User: The target is a protease complex subunit PrcB family protein from Flavobacterium: MKQIITILSILLLLTSCSNDEQEETAVTFSVIAQDDQFNGDYNNPKINLVINNEAEWNTLKEKMSSYSVSTLKETEIDFTKYQIIAVFDEIRMSSGYSIEVTKVAENEHNRFVQIENFNPGGLSSIITQPFQIIKVSRSAKTVVFQQ

The starting nanobody, numbered sequentially like the target: QVQLVESGGGLVQAGDSLRLSCAASGRTFSDYAMGWFRQALGKEREFVAVIFSRSGSTYYTDSVKGRFTISRDNAKNTVYLQMNSLKPEDTAVYYCARFDKPDSRGRYRMDRGTYWGQGTQVTVSS

A model of the two together, with the target as the first chain:
């Protein structure tokens, strides 16, 4: 009974997507940082950012602690080829939380960035702020965050 | 070493407000993040609010967001908790806390190195 209702709901969503949306193409991305400590001042908001140039990138890096800068797999980015997407969770009262971009897709007009929060259970009573920074191909499309 | 003394607790009705104060000893009060925790009868101590030293940023547990406000006065070595729209489930002993300095990653631990006051009882009747 519940599974039949769930299957019908999924089918309706698929047909609605086919009628009203342009085809989406998957976009590959690489993770350049994922951690739960961004800066020691805890003054960074829950926010999603699109970074399209070196000045914006340097502004973000200046907010990072020396520790969080050390987690970057790449510190210099060619913004003629790439853009950066950074996603920030709210402050958490334990370890064990994470935030991730799980999918990037695009159509002719928009780039969609799917964000998920995970909580497998906190291990320590530590104040954290989960974040993830990804590198993806440069695009002039409007970025739409889905959470 | 450091001493924390809470005051302002009492018995109130649901919907009332209370303001808790915590006087801290020591010269370096402004260097430390300060917080409030609470412990209801038969339960573990739980986090309520924190105010960070440098930024003055604040953070609250979900059940008190929009009702409670933490603040500090560094000239008086005092941290406050303004509690509005109190509910019976807010009944607890409220503890002031001074967090230890952050670890090498810049994270604040709450489970060790924290100094605690003796607590002040808040009782909210229905």
């Amino acid at each position: 009974m519940k599974q039949i209702i769930t299957i019908l709901s999924i089918l309706l969503l698929l047909t609605s997507c086919s009628n009203d949306e342009q085809e989406e193409t998957a976009v590959t991305f690489s993770v350049i940082a994922q951690d739960d400590q961004f800066n020691g001042d805890y003054n960074n908001p829950k926010i999603n950012l699109v970074i399209n140039n070196e000045a914006e990138w340097n502004t973000l890096k200046e907010k990072m602690s020396s520790y969080s800068v050390s987690t970057l797999k790449e510190t210099e980015i060619d913004f003629t080829k790439y853009q950066i997407i950074a996603v920030f969770d709210e402050i958490r009262m334990s370890s064990g939380y994470s935030i991730e971009v799980t999918k990037v897709a695009e159509n002719e007009h928009n780039r969609f960035v799917q964000i998920e929060n995970f909580n497998p259970g906190g291990l320590s009573s530590i104040i954290t702020q989960p974040f993830q920074i990804i590198k993806v191909s440069r695009s002039a499309k409007t970025v739409v965050f889905q959470q | 070493q450091v001493q924390l003394v809470e005051s302002g607790g009492g018995l109130v009705q649901a919907g009332d407000s209370l303001r808790l104060s915590c006087a801290a000893s020591g010269r370096t009060f402004s260097d430390y993040a300060m917080g409030w925790f609470r412990q209801a009868l038969g339960k573990e101590r739980e986090f309520v609010a924190v105010i960070f030293s440098r930024s003055g940023s604040t953070y609250y547990t979900d059940s008190v967001k929009g009702r409670f406000t933490i603040s500090r006065d560094n000239a008086k070595n005092t941290v406050y908790l303004q509690m509005n729209s109190l509910k019976p489930e807010d009944t607890a002993v409220y503890y002031c806390a001074r967090f230890d300095k952050p670890d090498s990653r810049g994270r604040y631990r709450m489970d060790r190195g924290t100094y605690w006051g003796q607590g002040t009882q808040v009782t909210v009747s229905s």

Advisor: Structures and binding changes alike are a model's predictions for each variant, not measurements.

User: In the nanobody's CDR3, Arg105 forms salt bridges with target Asp35 and Asp36 and hydrogen bonds with Gln37 and Tyr67, while Thr114 has no steady contact. Judge the R105K, T114L variant: does predicted binding drop?

Advisor: No, it climbs, making this the incumbent, the design to beat. Lys105 keeps both salt bridges and rests against Gln37 and Tyr67, while Leu114 makes no lasting contact. Lysine apparently suits this acidic patch, though either mutation could be responsible.

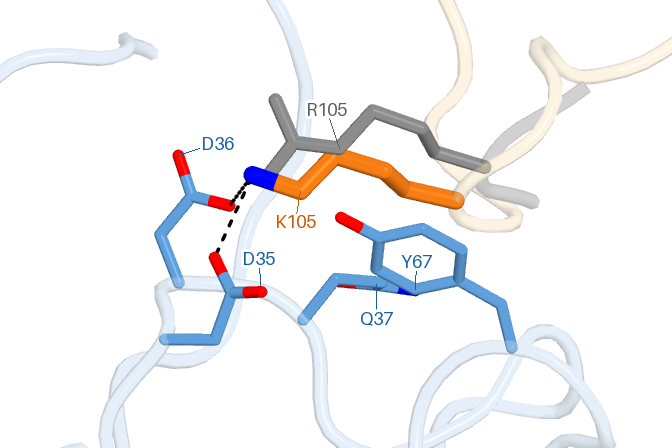
R105K beside Asp35, Asp36, Gln37 and Tyr67, with the old side chain gray, the new one orange and target residues blue. Dashes in these pictures mark polar contacts in a single prediction; only those that persist from model to model count as bonds in the text.

User: Phe52 in CDR2 lies against target Tyr42, and Asp111 in CDR3 against Ser125. What's the verdict on F52V with D111S?

Advisor: Unfavourable, with weaker predicted binding. Both replacements only graze the target, and the nanobody's Ser57 loses its hydrogen bond to Tyr42's backbone. Valine probably cannot replace the ring's broad contact.

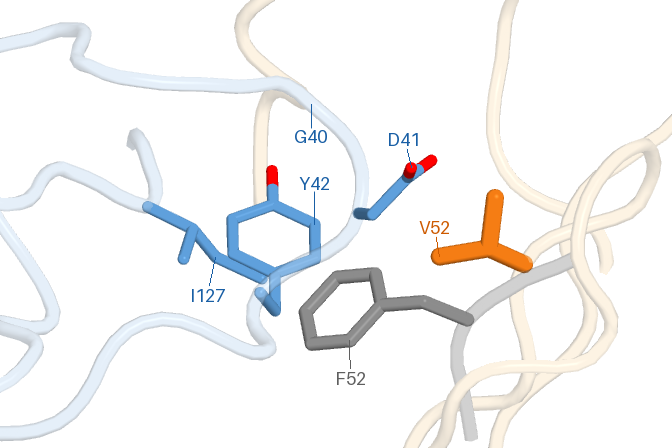
F52V near target Asp41, Tyr42 and Ile127.

User: Met110 in CDR3 contacts target Met93, Ser125 and Ile127, pairing backbones with Ser125. Is M110Q, plus F52H at the Tyr42 contact, tolerated?

Advisor: No, much predicted affinity is lost, and no reliable pose emerges. Making two hydrophobic contacts polar at once may be the cause.

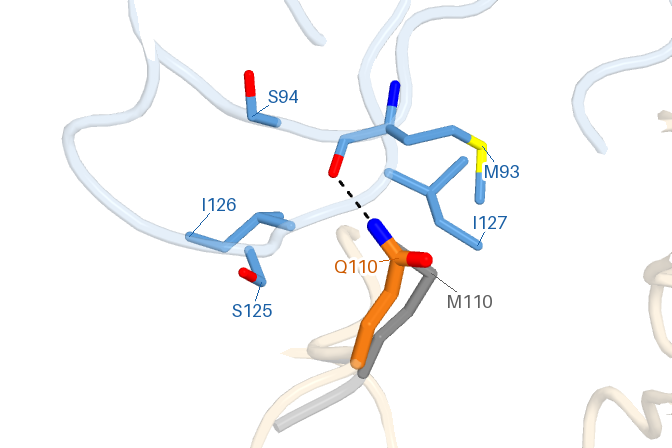
M110Q near target Met93, Ser125 and Ile127.

User: Arg107 in CDR3 forms a salt bridge with target Asp36 and touches Gln37, Ile126 and Thr128. Say whether R107N, with M110W beside Met93, raises binding.

Advisor: It doesn't; it lowers it in the model. Asn107 hydrogen-bonds to Gln37, and Trp110 to Met93's backbone, but Trp110 leaves Ile127. The salt bridges from both 107 and Lys105 vanish, which plausibly outweighs the new bonds.

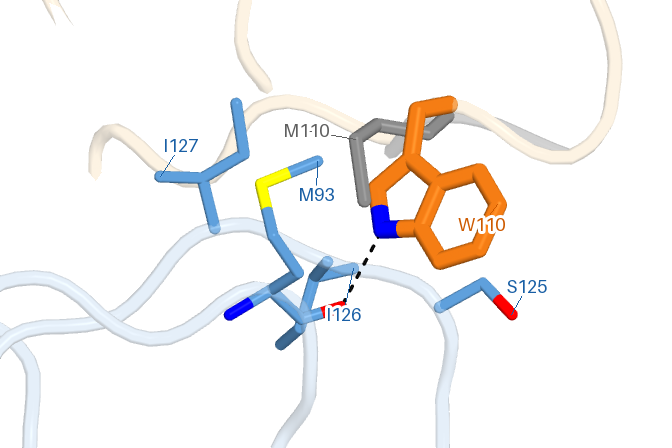
M110W beside target Met93, Ser125, Ile126 and Ile127.

User: Tyr108 in CDR3 lies against target Tyr42 and Ile127, pairing backbones with the latter. Classify Y108M, with R107V at the Asp36 contact: enhancing, neutral, or detrimental?

Advisor: Detrimental to predicted affinity. Met108 keeps the tyrosine's contacts, but Val107 cannot form a salt bridge, and Lys105 again loses both of its own. That suggests Arg107 helps hold the loop against the aspartates.

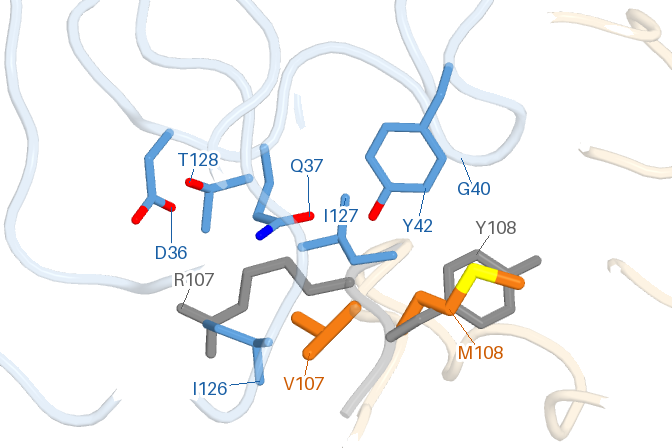
R107V and Y108M near target Asp36, Gln37, Tyr42 and Ile127.

User: Arg109 in CDR3 touches target Ile126, and Met110 still sits against Met93, Ser125 and Ile127. Judge R109S with M110L: does binding drop?

Advisor: No, it is predicted to climb, and this becomes the incumbent. Ser109 hardly reaches the target, while Leu110 keeps methionine's contacts and adds Ile126. Leucine may fit this hydrophobic patch more snugly, though its share of the gain isn't isolated.

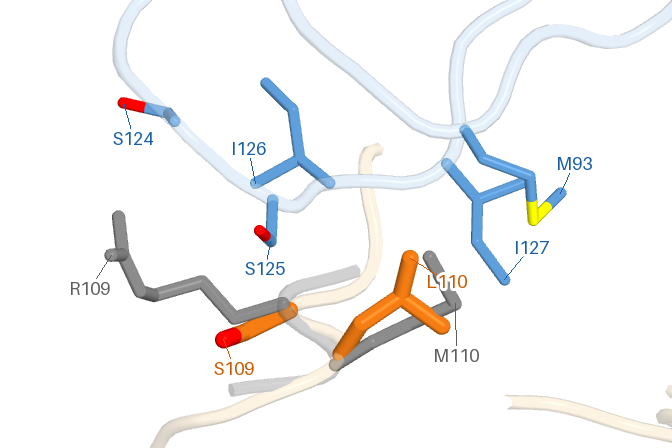
R109S and M110L beside target Met93, Ser125, Ile126 and Ile127.

User: Gly106 in CDR3 makes a backbone hydrogen bond to target Tyr42, and Leu110 covers Met93 and Ser125 through Ile127. What's the verdict on G106L with L110G?

Advisor: Strongly unfavourable, with far weaker predicted binding and no dependable pose. Glycine at 110 strips away the hydrophobic contact, and leucine at 106 may crowd the loop.

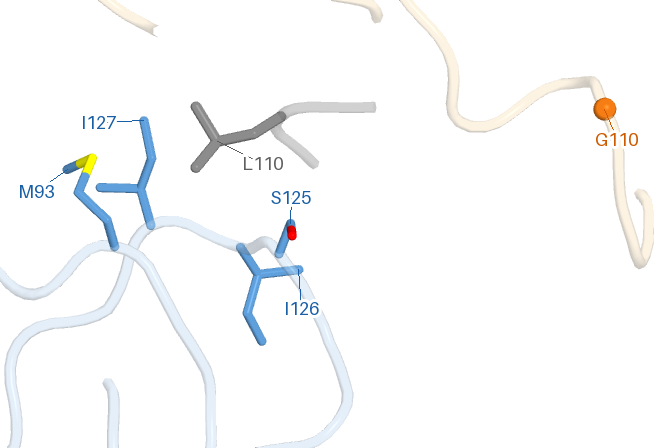
L110G laid onto the incumbent's pose, near target Met93, Ser125 and Ile127.

User: Ser55 in CDR2 hydrogen-bonds to target Asp41's backbone. Is S55H tolerated alongside Y108V, at the Tyr42 and Ile127 contact?

Advisor: No, predicted affinity is lost. His55 touches Asp41 and Asn43 without that hydrogen bond. Val108 retains only the backbone pairing with Ile127, so it is probably too short to cover this surface.

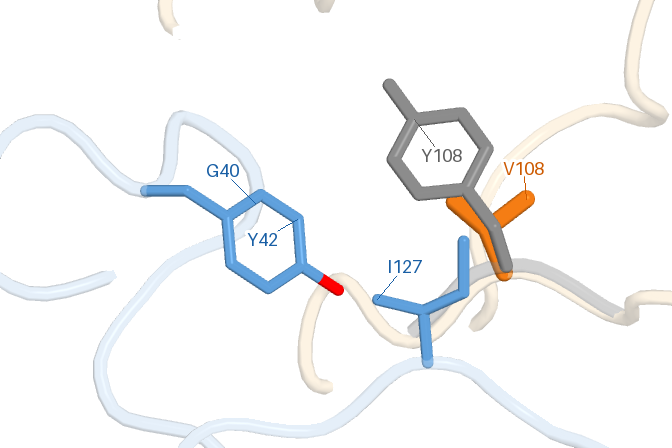
Y108V near target Gly40, Tyr42 and Ile127.

User: Gly106 and Tyr108 both contact target Tyr42. Say whether G106S with Y108F raises binding.

Advisor: It doesn't; the prediction falls sharply, and the pose is uncertain. No contacts are available to explain it. The loop may need glycine's flexibility, tyrosine's hydroxyl, or both.

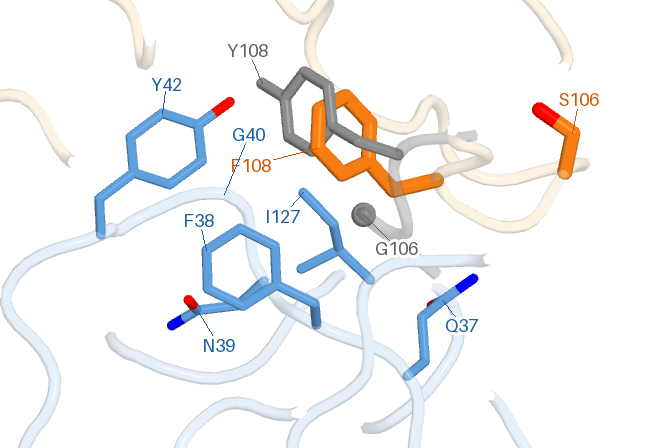
G106S and Y108F near target Gln37, Gly40, Tyr42 and Ile127.

User: Ser55 bonds to target Asp41, and Leu110 sits against Met93 and both isoleucines. How would you classify S55G with L110D?

Advisor: Severely detrimental to modelled affinity, with no trustworthy pose. Burying aspartate's charge against hydrophobic residues is likely costly, and glycine also removes the serine hydroxyl.

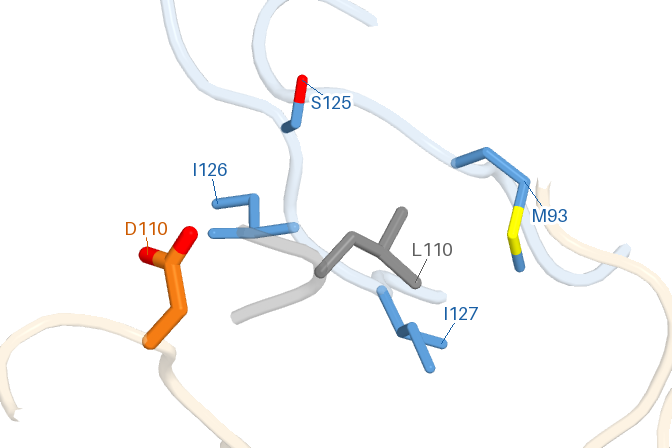
L110D laid onto the incumbent's pose, near target Met93, Ile126 and Ile127.

User: Judge R107H with L110Q, replacing the partners of target Asp36 and of the Met93 patch: does binding drop?

Advisor: Yes, it is expected to drop. His107 makes a hydrogen bond to Asp36 in place of the salt bridge, and Lys105 loses Asp35. Gln110 bonds to Met93's backbone but gives up Ile126. Neutral polar groups seem poor substitutes at these sites.

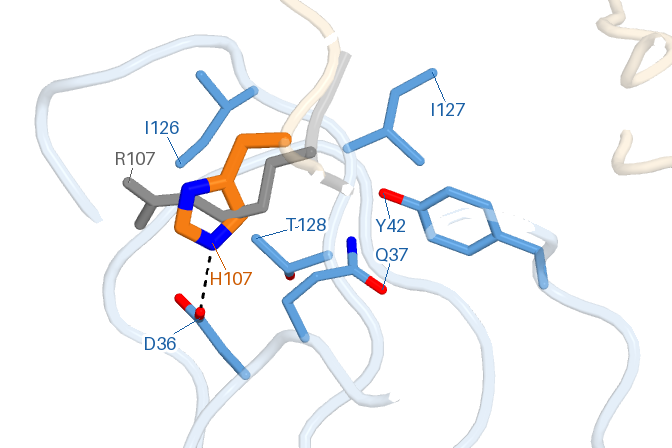
R107H beside target Asp36, Gln37, Ile126 and Thr128.

User: Tyr59 in CDR2 rests on target Ile91 and Met93 and hydrogen-bonds to Ile91's backbone. What's the verdict on Y59N, with Y108W at the Tyr42 and Ile127 contact?

Advisor: Unfavourable, with weaker computed binding. Trp108 preserves the existing contacts. Asn59 bonds to Tyr42's backbone instead and no longer reaches Met93, while Lys105 loses Asp35. The reduced hydrophobic cover may contribute.

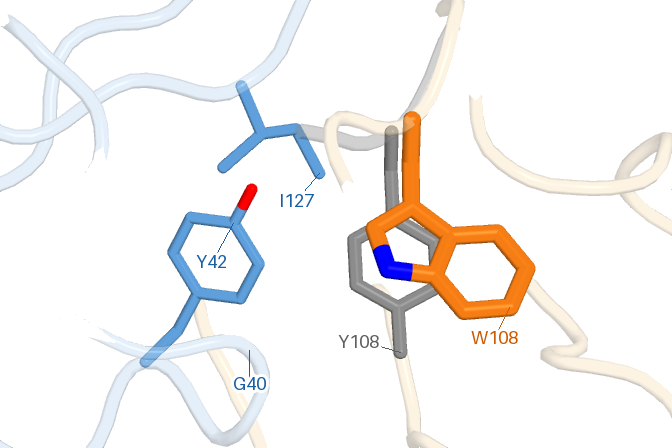
Y108W beside target Gly40, Tyr42 and Ile127.

User: Tyr59 and Leu110 both touch target Met93. Is Y59G with L110V tolerated?

Advisor: No, affinity falls in the prediction. Gly59 only brushes Ile91, and Val110 keeps Ser125 and Ile127 but misses Ile126. Neither reaches Met93, a loss that a new salt bridge from framework Lys65 to target Glu90 apparently cannot offset.

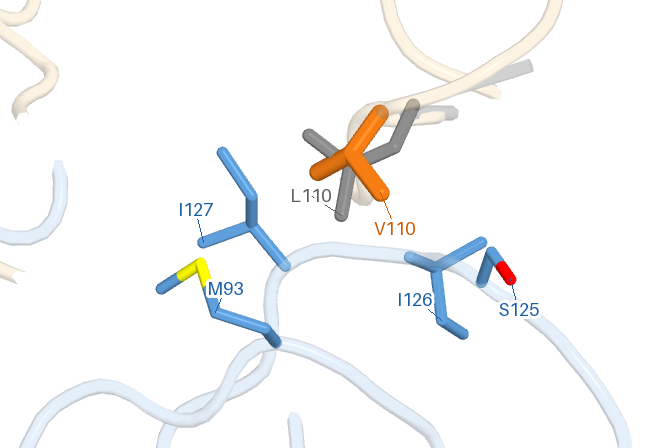
L110V near target Met93, Ser125, Ile126 and Ile127.

User: In CDR3, Lys101 has no steady contact, and Ser104 only skims target Ser65 and Tyr67. Say whether K101E with S104W raises binding.

Advisor: It does in the model, giving a new incumbent. Trp104 settles against Tyr67, while Glu101 makes no lasting contact. The added aromatic surface is the likelier reason, though an indirect effect of the charge reversal remains possible.

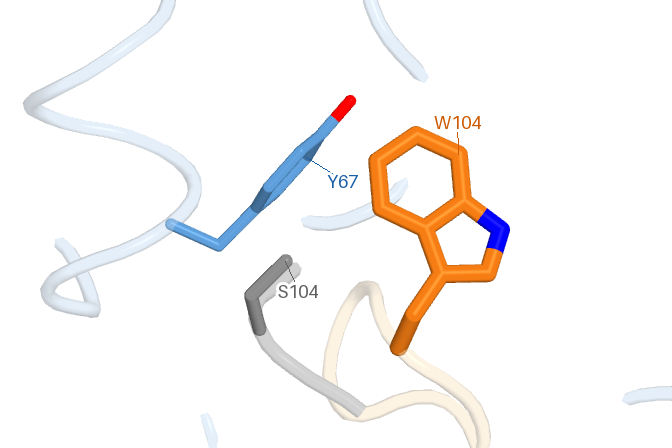
S104W beside target Tyr67, with the previous binder laid onto the new pose.

User: Ala33 in CDR1 has no steady contact, and Arg54 in CDR2 forms a salt bridge with target Asp41. Classify A33V with R54K.

Advisor: Neutral. Predicted affinity is about the same, so the incumbent stays. Lys54 touches Asp41 without the salt bridge, Val33 makes no steady contact, and the nanobody's Val50 now meets Ile127. Either that bridge matters little or the changes cancel.

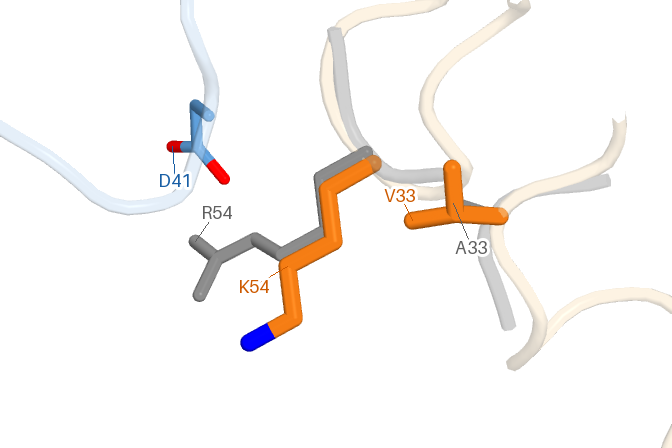
A33V and R54K, with target Asp41.

User: Phe52 touches target Tyr42 and Ile127, while Lys105 bridges Asp35 and Asp36. Judge F52M with K105R: does binding drop?

Advisor: Yes, predicted binding drops steeply. Arg105 keeps both salt bridges and regains its original hydrogen bonds. Met52 holds Tyr42 but loses Ile127, and Ser57's bond to Tyr42 disappears, as it does with F52V. The missing ring is a plausible cause, but undoing R105K may also count, and the contacts don't explain so large a fall.

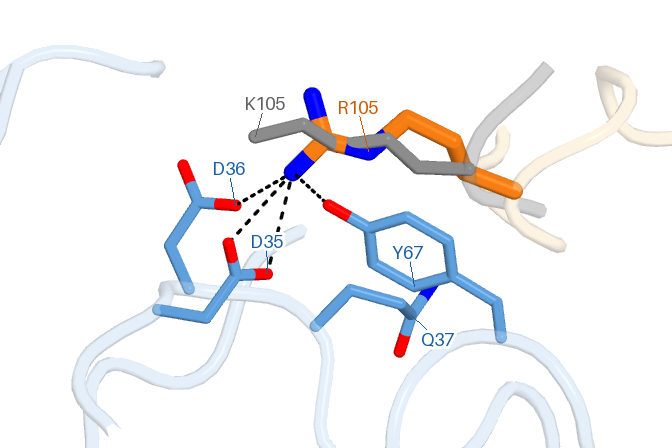
K105R beside target Asp35, Asp36, Gln37 and Tyr67.

User: Which design is best overall, and what does this target want?

Advisor: The incumbent carries K101E, S104W, R105K, R109S, M110L and T114L, and is predicted to bind far better than the start, with a confidently modelled interface: QVQLVESGGGLVQAGDSLRLSCAASGRTFSDYAMGWFRQALGKEREFVAVIFSRSGSTYYTDSVKGRFTISRDNAKNTVYLQMNSLKPEDTAVYYCARFDEPDWKGRYSLDRGLYWGQGTQVTVSS

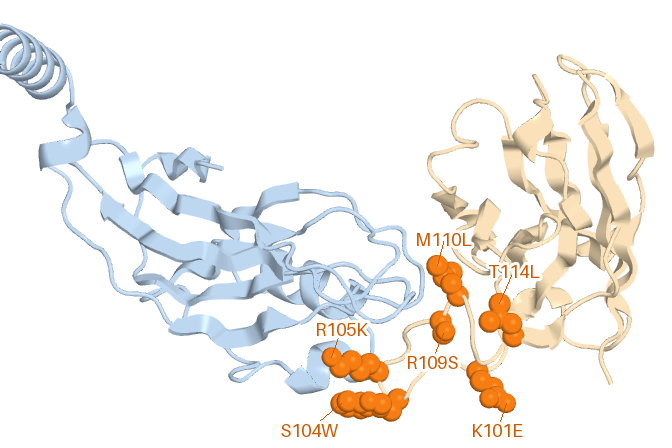
The final complex, with the target pale blue, the nanobody pale orange and the changed side chains as orange spheres.

The predictions favor a CDR3 that pairs backbones with target Ser125 and Ile127 through positions 110 and 108. Position 110 does best with a medium-sized hydrophobic side chain, notably leucine, against Met93 and Ile127. Lys105 and Arg107 supply positive charge to Asp35 and Asp36, with glycine kept between them. Aromatic residues carry much of the rest: Phe52 and Tyr108 on target Tyr42, Tyr59 on Ile91 and Met93, and Trp104 on Tyr67. Ser55 and Ser57 add hydrogen bonds to the target's backbone at Asp41 and Tyr42.

The predictions argue against polar, charged, small or very bulky residues at 110, removing the charge at 107, and replacing Gly106, Ser55 or the aromatics at 52, 59 and 108. Because every variant pairs two mutations, each of these preferences remains an inference.